Biochemist: This site is a helical surface where greasy side chains lie among acids, bases and amides. How does a nanobody cover the hydrophobic part while satisfying the polar groups around it? The target is an HxlR family DNA-binding transcriptional regulator from Chitinophaga, possibly just one domain of it.

Target sequence: MQTYERKTPEDLDCGVTVFMKVLGAKWKPCIVDLINRGYKRPSEIHKQLIAATPRVVDMQLKELESYGIVCKKVHKGFPLHVDYSLTDMGKSLLPVIVSMDQWGAAYSGKVKKVSSGRQAASCMVSTTE

Starting nanobody: DVQLVESGGGLVQAGGSLRVSCAASGRTDSTNSMGWFRQAPGKEREFVAAIILILGKTYYADSVKGRFTISRDSAKNTVYLQMNSLKPEDTAVYYCAARPRLFVKGLRRPGGYDYWGQGTQVTVSS

Structural biologist: Structures and outcomes here are all computed, and none is measured. Numbering runs sequentially along each chain, with no antibody scheme. Initially, the binder's CDR2 lies against target P95, V98, S99 and Q102, while CDR3 reaches from target D33 and R37 across L94, I97 and V98 to D101 and A105. Each mutant is compared with the parent, the best design so far.

Biochemist: What happens with L55→S, K57→N, Y59→L and V104→R in the binder?

Structural biologist: The calculation disfavors that mutant. In the parent, L55 covers target P95, V98 and S99, K57 and Y59 lie by target Q102, and V104 sits against Q102 and A105. The mutant has no reliable pose. Losing leucine's hydrophobic cover may matter, but the substitutions can't be separated.

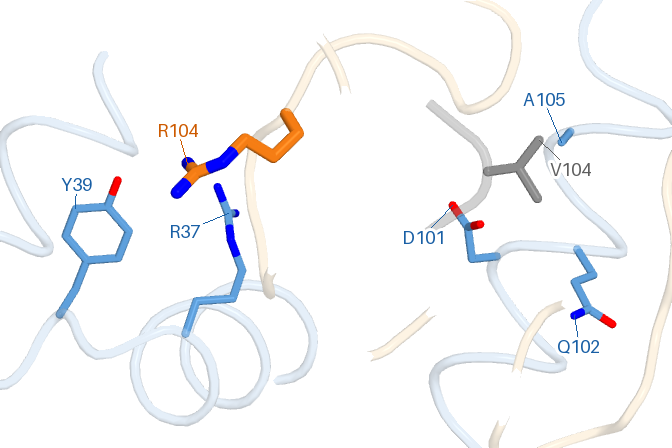
V104→R laid onto the parent's pose near target D101, Q102 and A105, with the old side chain gray, the new one orange and target residues blue. Only one of the repeated predictions is pictured each time, with dashes for its possible hydrogen bonds; the discussion ignores those that don't recur across predictions.

Biochemist: And I54→R, L55→M, L102→M and F103→L?

Structural biologist: This is expected to be a weaker binder, and its placement is uncertain. The parent's I54, L55 and L102 cover the target's hydrophobic L94, P95 and V98, while F103 rests on target D33, I97 and D101. Arginine beside a nonpolar patch is one plausible cost.

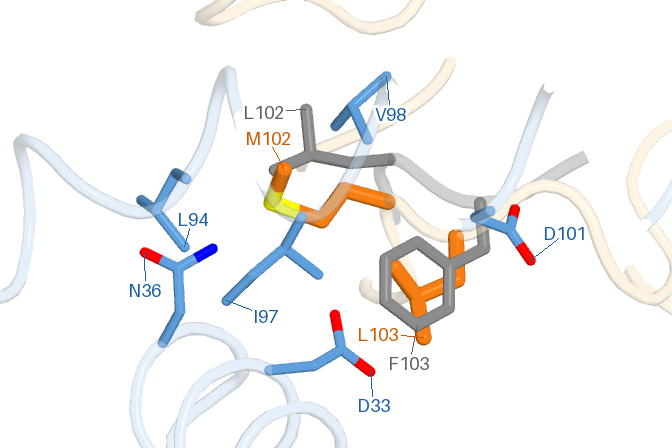
F103→L and L102→M, with target D33, L94, I97, V98 and D101.

Biochemist: What about S30→N, in CDR1?

Structural biologist: It is predicted to be tolerated, with essentially no change, so the parent stays. Neither serine nor asparagine makes lasting contact with the target in this pose.

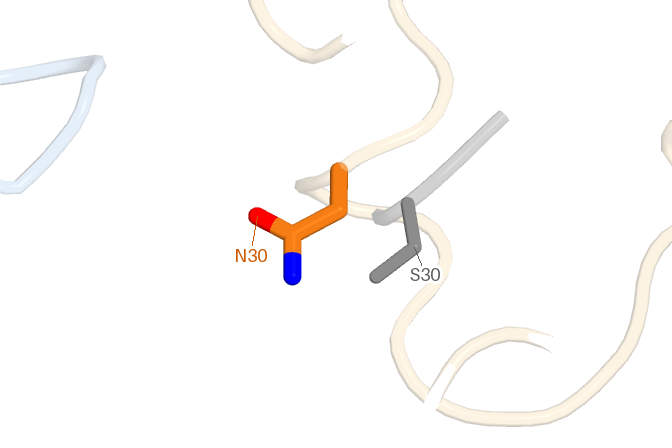
S30→N, with no target residue close enough to be drawn.

Biochemist: How does I52→T, Y59→L, F103→L and V104→Q fare?

Structural biologist: That set is predicted to be damaging, and no dependable pose emerges. The binder's I52 and Y59 only graze the target, whereas F103 and V104 both engage target D101, the latter through a backbone hydrogen bond. A smaller 103 and a polar 104 might unsettle that stretch.

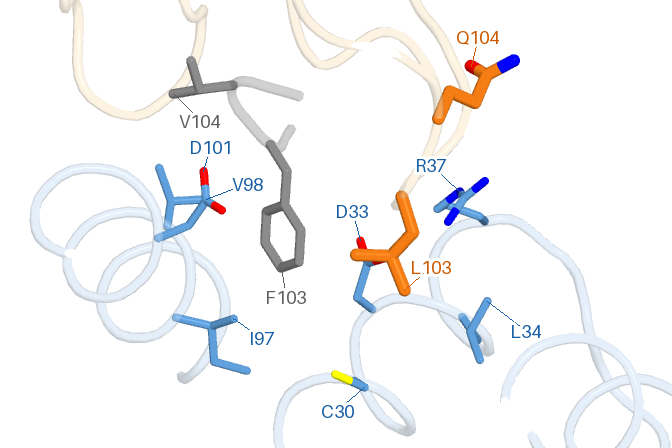
F103→L and V104→Q laid onto the parent's pose, near target D33, I97, V98 and D101.

Biochemist: R101→T by itself?

Structural biologist: It is expected to reduce affinity. The binder's R101 lies against target R37, so removing a like charge might seem helpful, yet the threonine mutant can't be placed with confidence. Perhaps this pose depends on the long side chain's packing despite the repulsion.

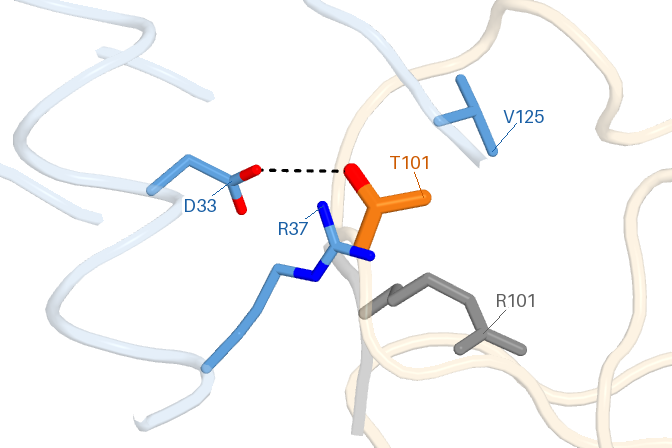
R101→T, with target D33, R37 and V125.

Biochemist: And K57→I, in CDR2?

Structural biologist: The calculation finds it about neutral, and it isn't kept. Isoleucine leans on target Q102 as lysine does, and the binder's Y59 gains a hydrogen bond to that glutamine. The positive charge seems dispensable.

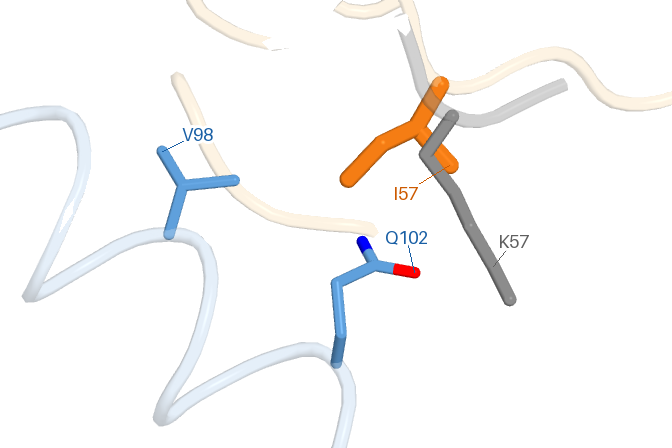
K57→I, with target V98 and Q102.

Biochemist: What of Y59→N, R101→N, L102→V and F103→Y?

Structural biologist: The combination is disfavored by the calculation, with no trustworthy pose. It shortens the binder side chains that meet target Q102, R37, L94 and V98, and adds a hydroxyl to the ring beside target I97. Lost packing is a reasonable guess.

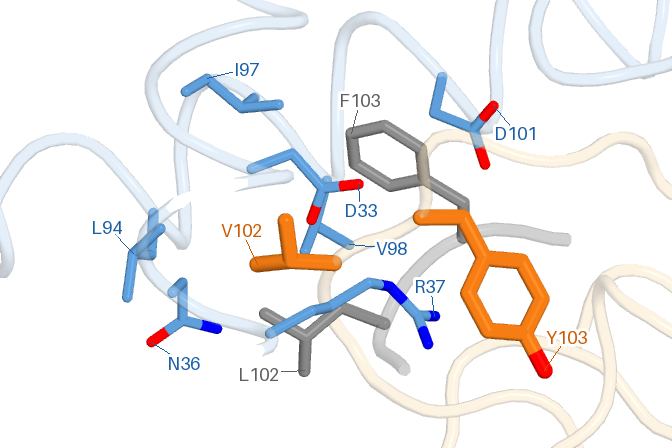
L102→V and F103→Y, with target D33, L94, I97, V98 and D101.

Biochemist: Suppose we take I52→L, Y59→D, L102→F and V104→I.

Structural biologist: Expect a weaker binder, without a settled pose. Phenylalanine may fit poorly where the binder's L102 meets target L94 and V98, and aspartate puts a charge near target Q102. Neither is tested alone.

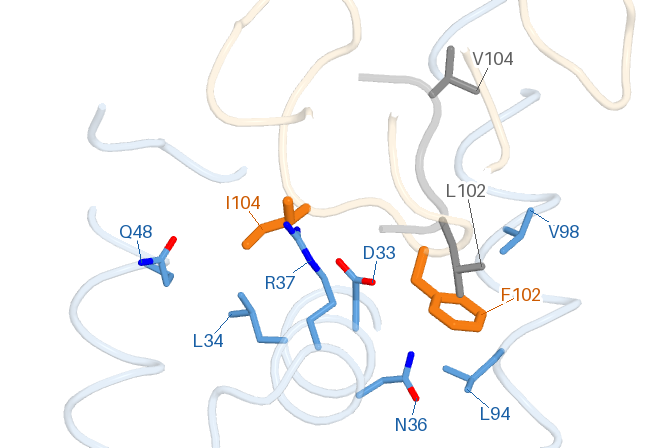
L102→F and V104→I, with target D33, N36, L94 and V98.

Biochemist: L55→V, K57→D, L102→M and V104→Y?

Structural biologist: Together they are predicted to be damaging, so the starting design remains the parent. Both binder leucines that cover target V98 change shape, position 57 reverses charge, and a large ring replaces valine beside target A105. With the pose unresolved, I can't assign the cause.

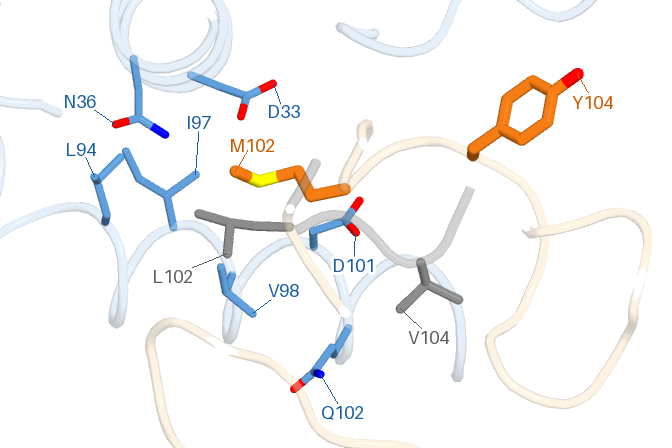
L102→M and V104→Y, with target L94, V98, D101 and Q102.

Biochemist: What does P100→L do in CDR3?

Structural biologist: It is predicted to be advantageous and becomes the parent. Proline has no lasting target contact, whereas leucine packs against target R37, and the pose shifts. The binder's L102 now rests on target D33 and hydrogen-bonds to it through its backbone, while Y59 bonds to target Q102. In exchange, L55, K57 and V104 lose packing on target S99, Q102 and A105, respectively. I infer that added packing and a backbone freed from proline's ring let the loop seat better.

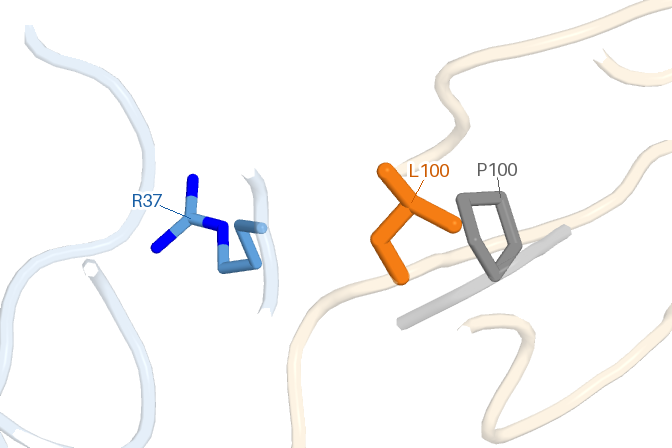
P100→L, with target R37.

Biochemist: And S30→N on this parent?

Structural biologist: Here it is expected to enhance affinity, and it is carried forward. In the shifted pose, the binder's serine just brushes target N36, and the longer asparagine hydrogen-bonds to that residue's backbone. The same substitution was neutral earlier, presumably because it had no partner within reach.

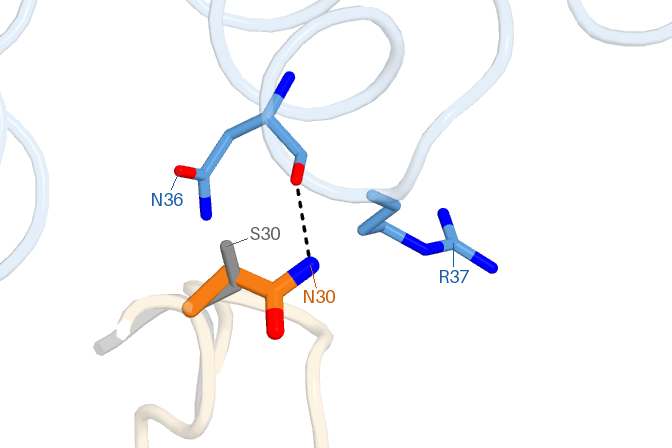
S30→N, with target N36 and R37.

Biochemist: Then N30→D?

Structural biologist: It is predicted to be severely damaging, and asparagine stays. Aspartate has almost the same shape, but the mutant has no reliable pose. The likely explanation is that asparagine's amide donates a hydrogen bond to the backbone carbonyl of target N36. A carboxylate can't donate, and would set negative charge against that oxygen.

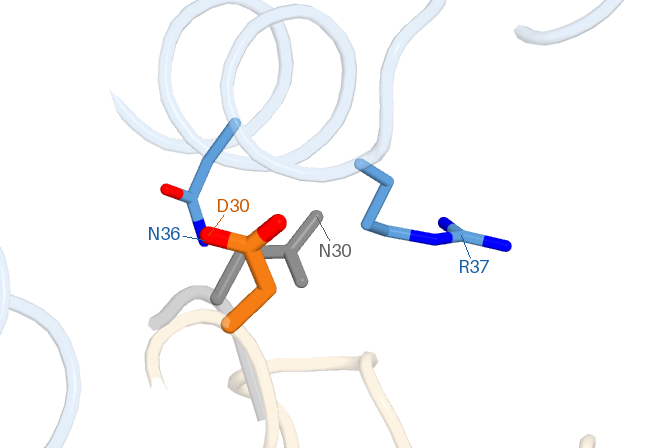
N30→D, with target N36 and R37.

Biochemist: How about N32→I, K57→S, R101→T and V104→L?

Structural biologist: The calculation favors this mutant, making it the new parent. The binder's T101 hydrogen-bonds to target D33, where arginine had pressed against target M124 and the like-charged R37. L104 keeps the backbone bond to target D101 and adds packing on Q102. S57 bonds to that glutamine as lysine did, and I32 lightly touches target N36 and V98. The binder's N30, I54 and L55 also gain packing, on target N36, V98 and S99, respectively. R101→T alone was disfavored in the starting design, so either the shifted pose suits it or its companions compensate.

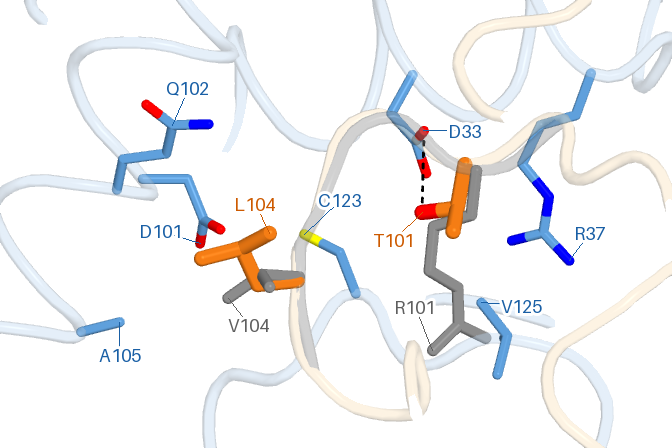
R101→T and V104→L, with target D33, R37, D101 and Q102.

Biochemist: What about S33→T, M34→I, I54→V and T101→S?

Structural biologist: This is expected to be a stronger binder, and all four are kept. Binder positions 33 and 34 have no steady target contact before or after. V54 still covers target P95 and V98 but lets go of L94, S101 only skims target D33 and R37 without threonine's hydrogen bond, and N30 loses its packing on target N36. Meanwhile, the binder's D29 gains a salt bridge to target K91. That may outweigh the losses, perhaps through a subtle CDR1 rearrangement, but no single substitution can be credited.

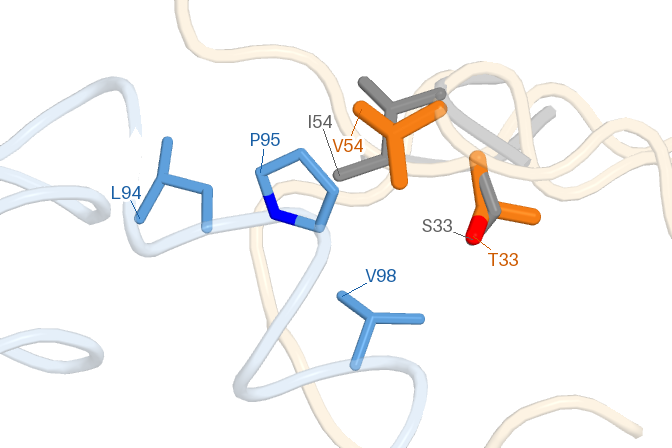
I54→V and S33→T, with target L94, P95 and V98.

Biochemist: And N30→H, S57→R, L100→D and S101→L?

Structural biologist: They are expected to reduce affinity sharply, and the pose becomes indeterminate. In the parent, N30 and the backbone of L100 both hydrogen-bond to target N36, and S57 to target Q102. Aspartate at 100 could in principle pair with target R37, but it gives up leucine's packing there, while the other three positions must accommodate larger side chains.

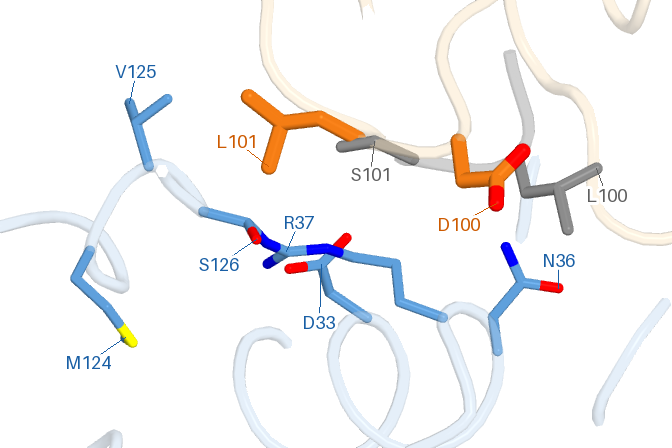
L100→D and S101→L, with target D33, N36 and R37.

Biochemist: What comes of D29→S, N30→I, S57→T and F103→I?

Structural biologist: A much weaker binder is predicted. Its S29 loses the salt bridge to target K91. I30 keeps a main-chain bond to target N36 but can't make asparagine's side-chain bond. T57 merely grazes target Q102, I103 retains target D101 but loses D33, and V54 slips off target V98. The penalty probably reflects these losses accumulating.

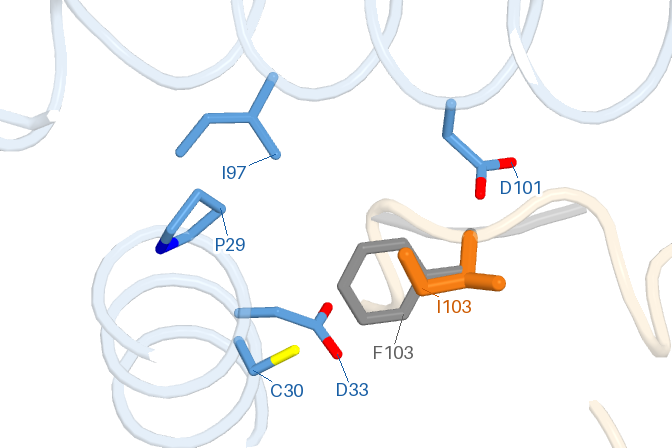
F103→I, with target C30, D33, I97 and D101.

Biochemist: S57→G, L100→F, L102→P and F103→L?

Structural biologist: The calculation strongly disfavors them. Glycine loses the bond to target Q102. Proline, lacking an amide hydrogen, loses the binder's backbone bond to target D33, and also drops the contact with target L94. L103 keeps phenylalanine's partners, F100 and N30 add contact with target N36, and S101 gains a bond to target D33. Those gains apparently don't make up for the losses.

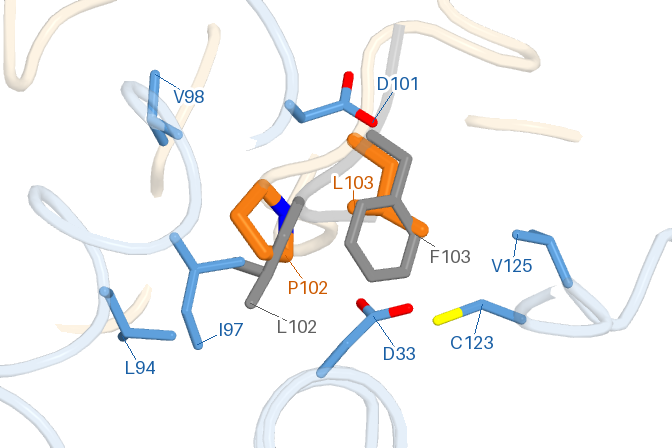
L102→P and F103→L, with target D33, L94, I97, V98 and D101.

Biochemist: And V54→W, L55→V, Y59→L and L104→E?

Structural biologist: That mutant is predicted to be highly damaging. The binder's W54 trades target V98 for L94, and V55 no longer reaches target S99. Both L59 and the unchanged S57 lack the parent's bonds to target Q102. E104 bonds to that glutamine and keeps its backbone bond to target D101, but brings a negative charge beside that aspartate. Repulsion and the lost bonds plausibly outweigh new packing by the binder's I52 on target Q102 and F103 on target C30.

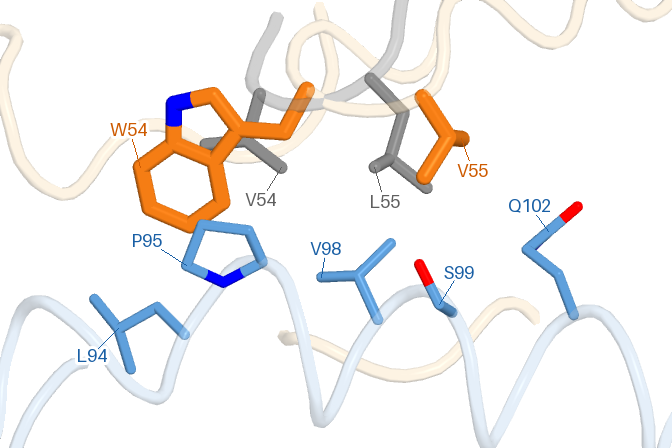
L55→V and V54→W, with target L94, P95, V98, S99 and Q102.

Biochemist: Which design comes out best overall?

Structural biologist: The current parent, which differs from the start by S30→N, N32→I, S33→T, M34→I, I54→V, K57→S, P100→L, R101→S and V104→L. It is expected to be a far stronger binder, and its interface is modelled with confidence.

Final nanobody: DVQLVESGGGLVQAGGSLRVSCAASGRTDNTITIGWFRQAPGKEREFVAAIILVLGSTYYADSVKGRFTISRDSAKNTVYLQMNSLKPEDTAVYYCAARLSLFLKGLRRPGGYDYWGQGTQVTVSS

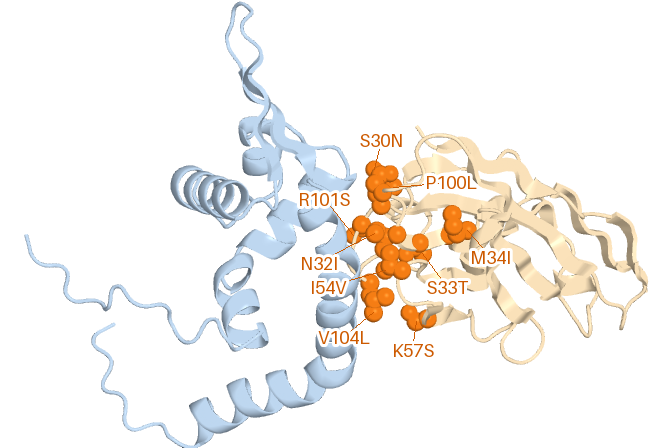
The final complex, with the target pale blue, the binder pale orange and side chains that differ from the start as orange spheres.

Biochemist: So what does this target want from a binder?

Structural biologist: The predictions favor an aliphatic center ringed by hydrogen bonds. The binder's V54, L55 and L102 cover the patch formed by target L94, P95, I97 and V98, with F103 lying against target D33 and D101. Leucines at binder 100 and 104 pack on target R37 and Q102, while the backbone at 100, 102 and 104 bonds to target N36, D33 and D101, respectively.

At the rim, they favor asparagine at binder 30 for the backbone of target N36, an acid at 29 for target K91, serine at 57 and tyrosine at 59 for target Q102, and, in this pose, a small hydroxyl side chain at 101.

The clearest support is for leucine over proline at binder 100 and for asparagine over serine or aspartate at 30, since those were changed singly. The other warnings come from grouped substitutions and are less certain: avoid proline at 102, an acid at 100 or 104, bulk or charge at 54, and smaller side chains at 55 and 103.